# Shaping a nanobody against a RelE/ParE family toxin

A tryptophan near the end of the target's chain marks the site, alongside a hydrophobic patch on its strands and several glutamates. The target is a type II toxin-antitoxin system RelE/ParE family toxin from Devosia sp., and the binder is a 112-residue nanobody. All structures and binding outcomes here are computed predictions, not experimental measurements.

Target sequence: MRLVWADEAKTDRFELIGFVETQSLINAIELDDRLDEAAERLLSFPHSGRLGRVHGTRELVIADAPYILVYAVEEREVVILRVIHGAQDWPPRDLT

Starting nanobody: EVQLVESGGGLVQAGGSLRLSCVASGITLITHFMAWYRQPPGNERDWVATIFFTSTSYADSVKGRFTVSRDNAKNTLYLQMNSLEPEDTATYYCWDLMKDIWGQGTLVTVSS

The two are predicted to dock like this:
Amino acid sequence: MRLVWADEAKTDRFELIGFVETQSLINAIELDDRLDEAAERLLSFPHSGRLGRVHGTRELVIADAPYILVYAVEEREVVILRVIHGAQDWPPRDLT
Amino acid sequence: EVQLVESGGGLVQAGGSLRLSCVASGITLITHFMAWYRQPPGNERDWVATIFFTSTSYADSVKGRFTVSRDNAKNTLYLQMNSLEPEDTATYYCWDLMKDIWGQGTLVTVSS
Repeated sequence: MRLVWADEAKTDRFELIGFVETQSLINAIELDDRLDEAAERLLSFPHSGRLGRVHGTRELVIADAPYILVYAVEEREVVILRVIHGAQDWPPRDLT
Repeated sequence: EVQLVESGGGLVQAGGSLRLSCVASGITLITHFMAWYRQPPGNERDWVATIFFTSTSYADSVKGRFTVSRDNAKNTLYLQMNSLEPEDTATYYCWDLMKDIWGQGTLVTVSS
């Protein structure tokens, strides 16, 4: 079992950490560590996230932060598909 | 620019079959988490099927009748719909979860 971050999830992570960094470098570092640790725990407990709003996915809520890891469990890997804010619509309904 | 374009919809009699296509450009579908949704007239968009690598899932209402698949050489997602019922009448959309991109939709009308 290995942990894989999809390119889009890496971009999501980079953008959210960049935003937090404009407010506080320390908070950005702590949040980034928290994201990494939460994702790593999924290797031992891949079904610990709730069943996702998108069928075939799971959602792991990040402790004390308004962020969610959207992920899938495959035979040999856990894939982090996206990092979303808990307040955003999911799945999004933008048709453009 | 990333686009998804659905096609293959039309008018079909109950019990008939259709194959919908979703042609992707600007991405390579092979590693993407893809789904089909449908929106019946006057109703909310409902989930139909999901595909990621070799994993597929289906809504209970279509299980056994619909098959989702992917042709990597054509960068195309398919939905094979068999034993169609009037309740399957809807606009069908493909969706790329990772890019957050929807297609424009293709209308399927199933007559009795």

Numbering runs sequentially along each chain and follows no antibody scheme. Mutations are always in the binder, and the residues they contact are always the target's. Each round mutates the best design so far, called the reference, and is compared with it.

## Round 1: Phe33Tyr, Ser55Thr, Leu97Ile

Phe33 in CDR1 rests on the target's Val54, Gly56, Thr57 and Leu81. Ser55 in CDR2 hydrogen-bonds to Glu74, while Leu97 in CDR3 contacts Val54, Leu81 and Trp90 and makes a backbone hydrogen bond to Arg82. What do three conservative mutations do?

The variant ranks far worse, with no reliable placement on the target. An added hydroxyl and a shifted branch may crowd the hydrophobic patch that Phe33 and Leu97 share.

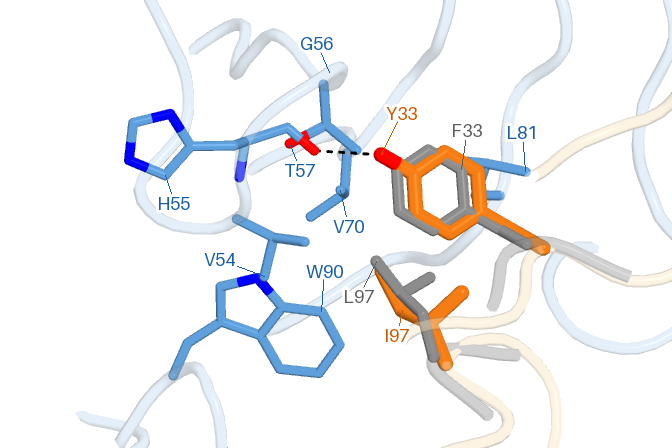
Phe33Tyr and Leu97Ile near target Val54, Leu81 and Trp90, with old side chains gray, new ones orange and target residues blue. Only one of the repeated predictions is pictured each time, with dashes for its possible hydrogen bonds; only those that persist from model to model count as bonds in the text.

## Round 2: Ser55Thr, Met98Arg, Asp100Asn

In CDR3, Met98 lies against the target's Glu8 and Leu81, its backbone bonded to Arg82, and Asp100 touches Pro92. How do arginine and asparagine fare there, together with Ser55Thr beside Glu74?

Predicted binding is much weaker, and the complex is uncertain. Arginine could pair with Glu8, but may bring charge too near Leu81 and Arg82.

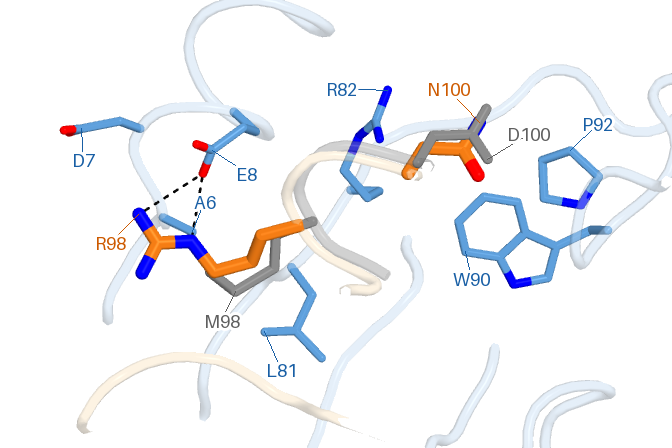
Met98Arg and Asp100Asn near target Glu8, Arg82 and Pro92.

## Round 3: Phe33Lys, Phe52Tyr, Phe53Glu

Phe33 covers the target's Val54 and Leu81. In CDR2, Phe52 spans Ala72, Glu74, Val79 and Leu81, and Phe53 leans on Glu74. What happens when all three become more polar?

The calculation strongly disfavors this and finds no dependable arrangement. Lysine plausibly suits the hydrophobic patch poorly, and glutamate may repel Glu74.

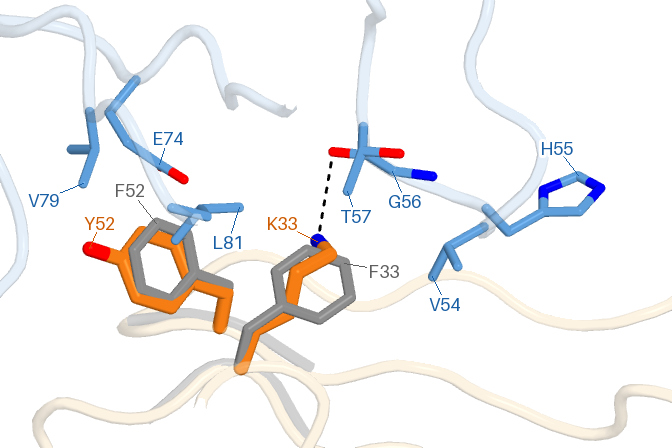
Phe33Lys and Phe52Tyr near target Val54, Glu74 and Leu81.

## Round 4: Met34Leu, Phe53Arg, Asp100Asn

Met34 in CDR1 has no lasting target contact, Phe53 touches Glu74, and Asp100 touches Pro92. What follows from a more positive net charge?

These mutations are expected to enhance affinity, and the variant becomes the reference. Arg53 still lies along Glu74 and adds a salt bridge to Glu77. Asn100 keeps Pro92, and Leu34 makes no steady contact. Elsewhere, Leu97 gains packing on Arg82 and Lys99 loses packing on Glu8. The salt bridge is a likely contributor, though its effect is not isolated.

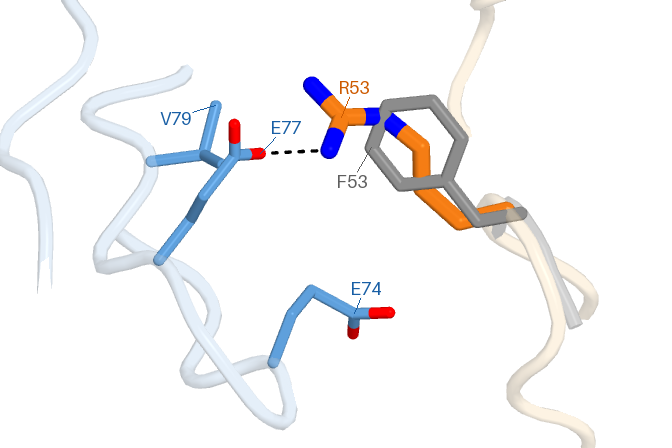
Phe53Arg near target Glu74, Glu77 and Val79.

## Round 5: Phe33Met, Phe52Ala, Arg53His

Phe33 and Phe52 meet on the target's Leu81, and Arg53 pairs with Glu77. How does the interface respond to methionine, alanine and histidine?

The result is expected to be a much weaker binder, and its position is unresolved. Alanine probably leaves the strands uncovered, while histidine lacks arginine's reach and dependable charge.

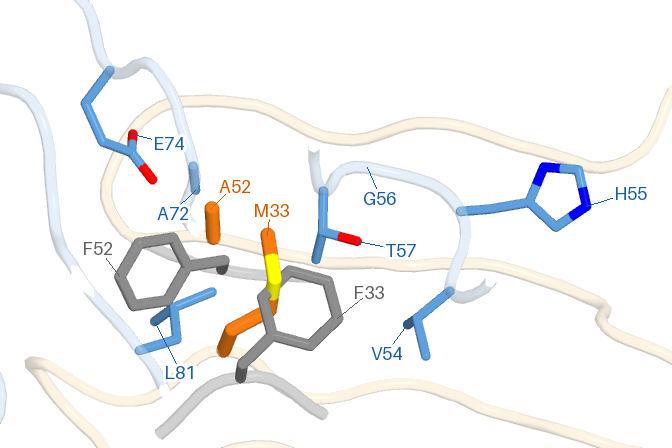
Phe33Met and Phe52Ala near target Val54, Ala72 and Leu81.

## Round 6: Phe52Met, Thr54Pro, Leu97Val

Phe52 and Leu97 both contact the target's Leu81, and Thr54 in CDR2 only grazes Glu74. What comes of reshaping these side chains without adding charge?

This combination ranks far worse and yields no trustworthy complex. Hydrophobicity alone may be insufficient: methionine lacks the flat ring, valine is shorter, and proline could distort CDR2.

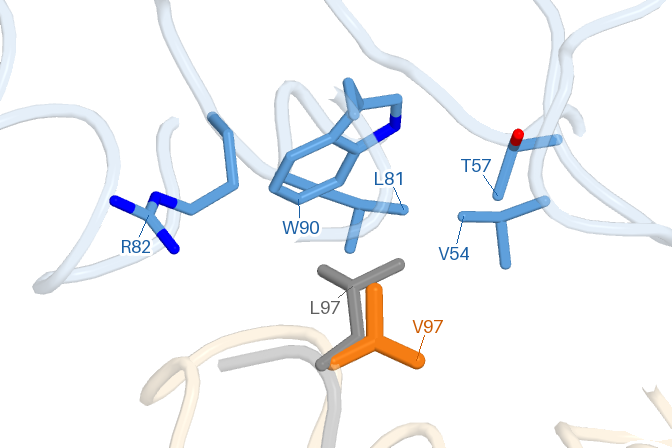
Leu97Val near target Val54, Leu81 and Trp90.

## Round 7: Thr50Tyr, Ser55Thr, Ser57Asn

In CDR2, Thr50 hydrogen-bonds to the backbone of the target's His55, Ser55 bonds to Glu74, and Ser57 has no steady partner. What do larger side chains do here?

The calculation favors them, and all three enter the reference. Tyr50 trades the hydrogen bond for packing on His55 and Gly56, Thr55 only brushes Glu74, and Asn57 has no lasting contact. Phe33 loses Leu81, and Leu97 loses its packing on Arg82. The ring may compensate by covering the target's loop, but the contacts do not clearly explain the gain.

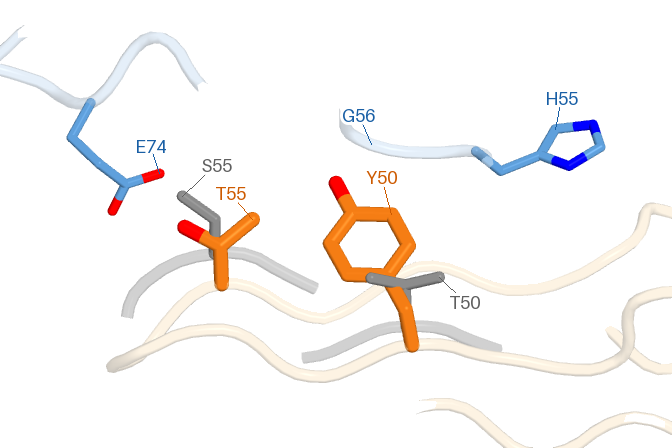
Thr50Tyr and Ser55Thr near target His55, Gly56 and Glu74.

## Round 8: Phe33Ile, Phe52Tyr, Arg53Ile

Phe33 now touches the target's Val54, Gly56 and Thr57, Phe52 covers the strands, and Arg53 reaches Glu77. How do two isoleucines and a tyrosine compare?

Affinity is expected to fall sharply, and no convincing complex emerges. Ile53 cannot form a salt bridge, and the other replacements may fit less closely than the phenylalanines.

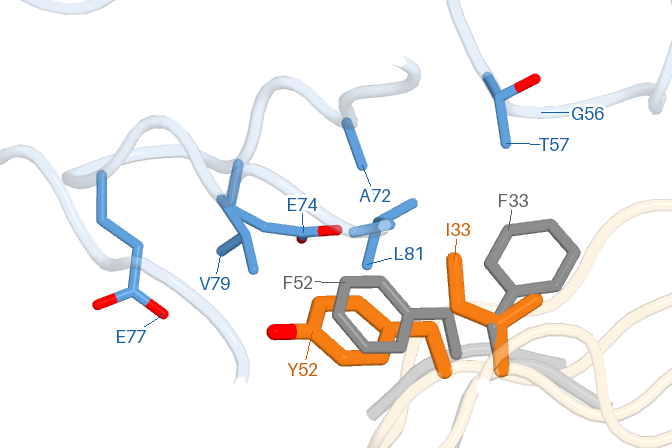
Phe52Tyr and Phe33Ile near target Thr57, Glu74 and Leu81.

## Round 9: Tyr50Trp, Leu97Phe, Lys99Phe

Tyr50 lies on the target's His55 and Gly56, Leu97 sits by Trp90, and Lys99 in CDR3 forms a salt bridge with Glu8. What does more aromatic bulk bring?

Predicted binding is far weaker, with the placement left in doubt. Phe99 cannot balance Glu8's charge, and a ring may not match the space Leu97 fills.

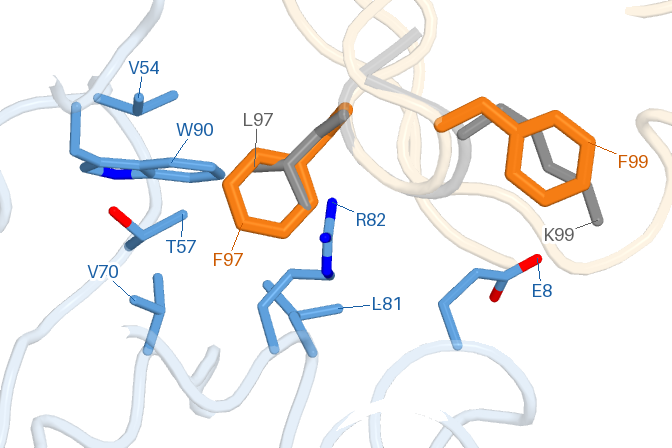
Leu97Phe and Lys99Phe near target Glu8, Leu81 and Trp90.

## Round 10: Tyr50Gln, Arg53Tyr, Thr55His

Tyr50 covers the target's His55 and Gly56, Arg53 contacts Glu74 and Glu77, and Thr55 skims Glu74. How does a different set of hydrogen-bond donors perform?

It ranks far worse. Yet Gln50 touches the target's His55 and bonds to its backbone, Tyr53 rests on Glu74 and bonds to Glu77, and the binder's new His55 bonds to Glu74. Losing the salt bridge may matter, but these contacts hardly account for so large a drop.

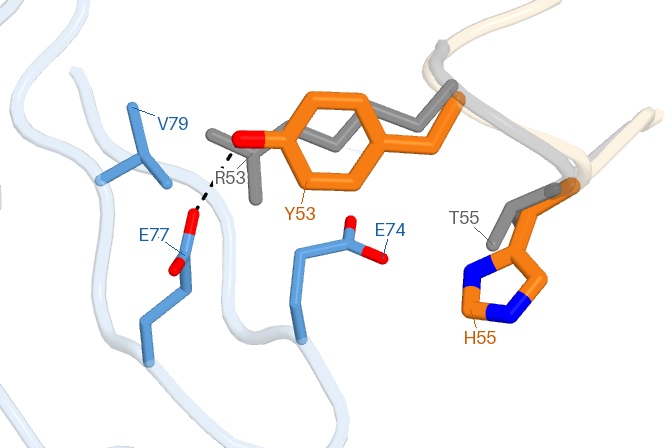
Arg53Tyr and Thr55His near target Glu74 and Glu77.

## Round 11: Arg53Thr, Met98Lys, Ile101Asp

Arg53 pairs with the target's Glu77, Met98 contacts Glu8 and Leu81, and Ile101 in CDR3 grazes Thr96. What happens when charges are redistributed?

The variant is heavily disfavored by the calculation and cannot be placed reliably. Threonine forfeits the salt bridge, and lysine, like arginine earlier, may be a poor substitute for methionine near Leu81 and Arg82.

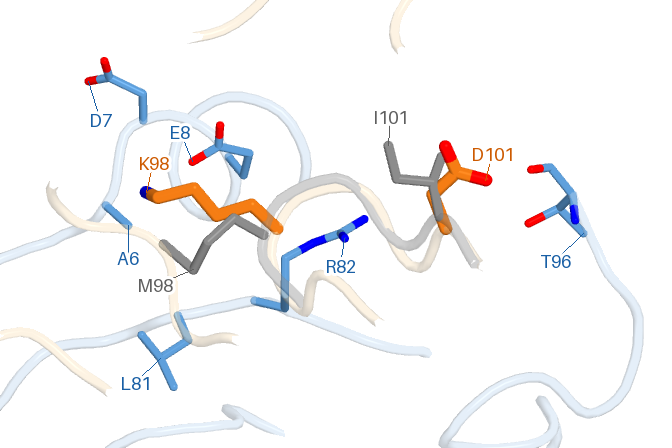
Met98Lys and Ile101Asp, overlaid on the reference's pose, near target Glu8, Arg82 and Thr96.

## Round 12: Phe52Asp, Trp95Tyr, Leu97Phe

Phe52 covers the strands, Trp95 in CDR3 touches the target's Val54, Trp90, Pro91 and Pro92, and Leu97 shares Val54 and Trp90. What is the effect of exchanging all three?

A much weaker binder is expected, with no settled orientation. Aspartate would put negative charge beside Glu74 and hydrophobic residues, and the CDR3 mutations may upset the fit around Trp90.

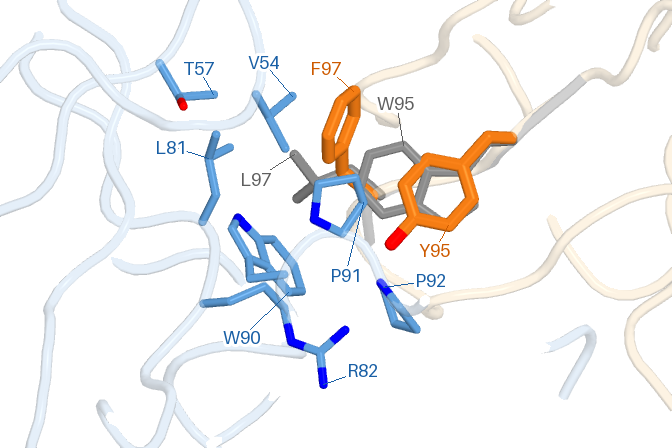
Leu97Phe and Trp95Tyr, overlaid on the reference's pose, near target Val54, Trp90 and Pro91.

## Round 13: Tyr50Leu, Phe52Ser, Arg53His

Tyr50, Phe52 and Arg53 stretch from the target's His55 across Val79 to Glu77. How does CDR2 fare with smaller side chains?

These mutations are expected to reduce affinity greatly, and the binding geometry is unclear. Serine probably leaves Val79 and Leu81 poorly covered, and histidine may lose the Glu77 pairing.

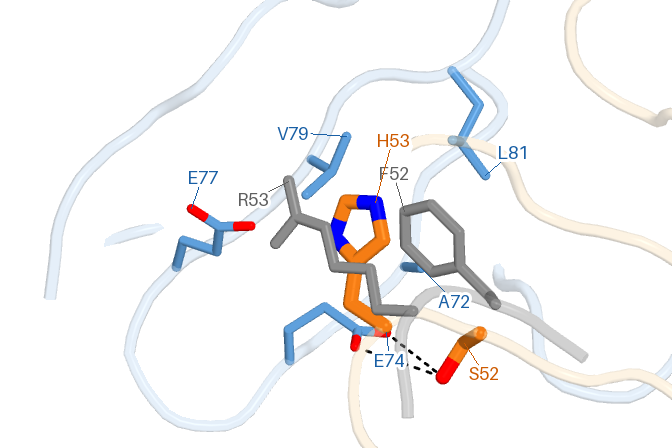
Phe52Ser and Arg53His near target Glu74, Glu77 and Val79.

## Round 14: Phe52Leu, Thr55Asp, Ile101Val

Phe52 contacts the target's Ala72, Glu74, Val79 and Leu81, while Thr55 and Ile101 lightly touch Glu74 and Thr96, respectively. What do leucine, aspartate and valine change?

The design ranks far worse. Leu52 keeps only Glu74, Asp55 sits close to that same negative charge, and Val101 has no steady contact. Lost hydrophobic coverage and repulsion probably both contribute.

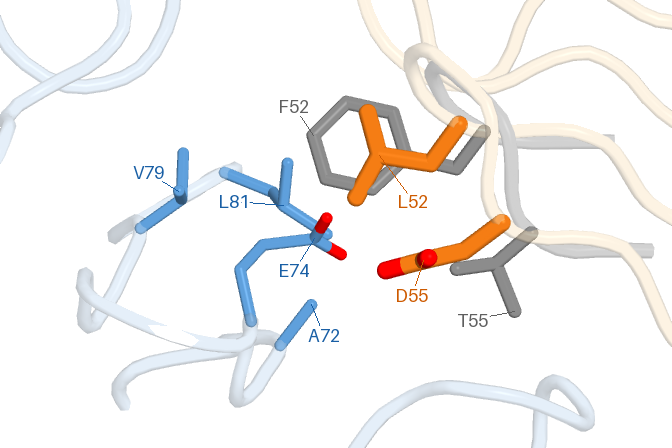
Phe52Leu and Thr55Asp near target Ala72, Glu74, Val79 and Leu81.

## Round 15: Leu29Val, His32Arg, Tyr50Thr

In CDR1, Leu29 has no steady partner and His32 just brushes the target's Glu8. Tyr50 rests on His55 and Gly56. What happens when both CDR1 residues change and position 50 returns to threonine?

Predicted binding is stronger, making this the reference. Arg32 forms a salt bridge with Glu8, Thr50 recovers its bond to the His55 backbone, and Phe33 regains Leu81. Val29 has no lasting contact. The new charge pair is a plausible cause, although the restored contacts may also help.

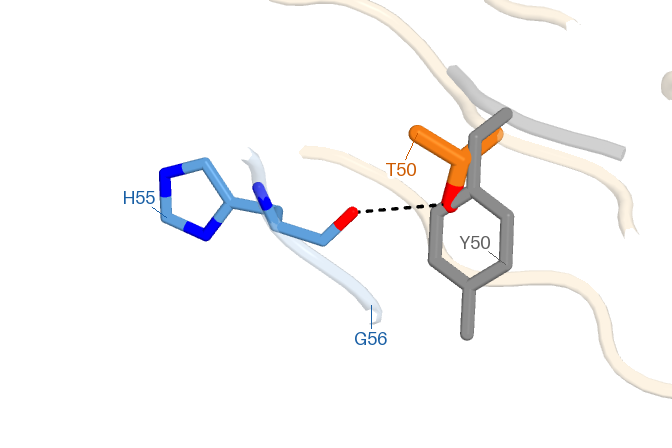
Tyr50Thr near target His55 and Gly56.

## Round 16: Trp95Leu, Leu97Lys, Asn100Lys

Trp95 now contacts the target's Val54 and Pro91, Leu97 nestles among Val54, Leu81 and Trp90, and Asn100 touches Pro92. What does a more positive CDR3 do?

The calculation strongly disfavors it and gives no credible complex. Lys97 would bring charge into a hydrophobic patch beside Arg82, and leucine offers less surface than tryptophan.

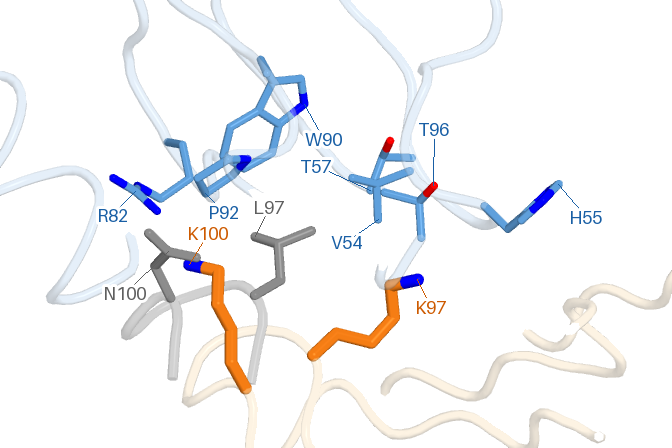
Leu97Lys and Asn100Lys near target Val54, Arg82, Trp90 and Pro92.

## Round 17: Phe33Asp, Phe52Trp, Thr54Ala

Phe33 and Phe52 flank the target's Leu81, and Thr54 skims Glu74. What if one ring becomes an acid, the other grows, and the threonine shrinks?

Expected affinity drops steeply, and the arrangement is indeterminate. Burying aspartate is probably costly, and tryptophan may not fit Phe52's space.

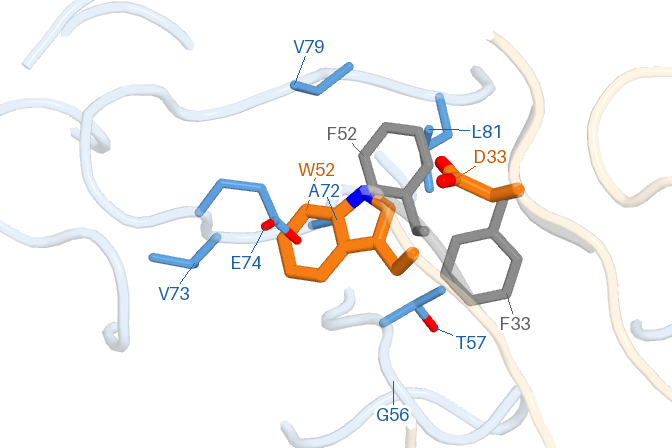
Phe52Trp and Phe33Asp, overlaid on the reference's pose, near target Thr57, Val79 and Leu81.

## Round 18: Arg53Ser, Asn57Asp, Leu97Pro

Arg53 pairs with the target's Glu77, Asn57 grazes Gly56, and Leu97 combines hydrophobic packing with a backbone bond to Arg82. How do serine, aspartate and proline compare?

The variant is expected to be a far weaker binder. Ser53 keeps Glu74 but loses Glu77, Asp57 has no steady contact, and Pro97, which lacks a backbone NH, retains only Val54. Met98 gains packing on Arg82, but Thr50 loses its His55 bond and Trp95 leaves Val54. The disruption appears to spread beyond the mutated positions.

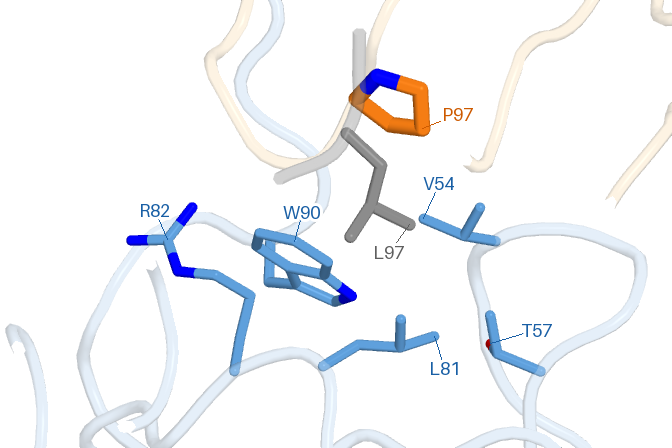
Leu97Pro near target Val54, Leu81, Arg82 and Trp90.

## The resulting design

The round 15 design is the best overall. It ranks far better than the start and has a confidently predicted interface. It carries Leu29Val, His32Arg, Met34Leu, Phe53Arg, Ser55Thr, Ser57Asn and Asp100Asn, with position 50 back at threonine.

Final nanobody: EVQLVESGGGLVQAGGSLRLSCVASGITVITRFLAWYRQPPGNERDWVATIFRTTTNYADSVKGRFTVSRDNAKNTLYLQMNSLEPEDTATYYCWDLMKNIWGQGTLVTVSS

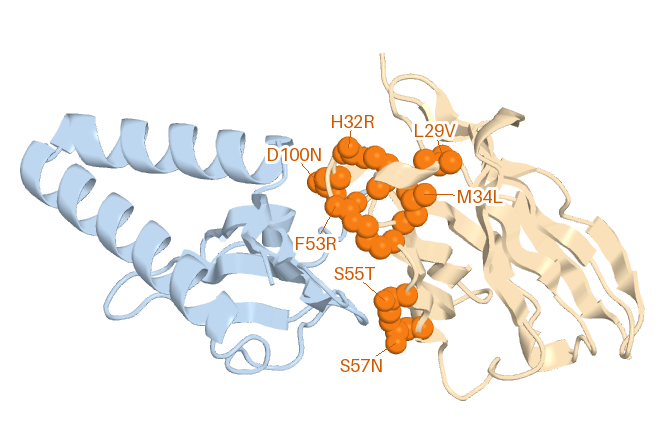
The final complex, with the target pale blue, the binder pale orange and side chains that differ from the start as orange spheres.

## What this target wants

Because mutations came in groups, preferences at single positions remain inferences. The predictions favor a closely fitted hydrophobic center: the binder's Phe33, Phe52, Trp95, Leu97 and Met98 over the target's Val54, Val79, Leu81, Trp90 and Pro91. Every variant altering one of these five ranks far worse, even with conservative replacements. The backbones of Leu97 and Met98 also bond to the target's Arg82, and framework residues Trp47, Arg45 and Trp102 cover its His55 and Leu95.

Around that center, the predictions favor long, positive side chains facing glutamates: the binder's Arg32 and Lys99 at Glu8, and Arg53 at Glu77. Small hydroxyl side chains suit binder positions 50 and 55, which bond to the target's His55 backbone and Glu74 in the final model, although tyrosine is also accommodated at 50.

The calculations argue against charge in the hydrophobic center, acids beside the target's Glu74, proline at binder position 97, and giving up the salt bridges.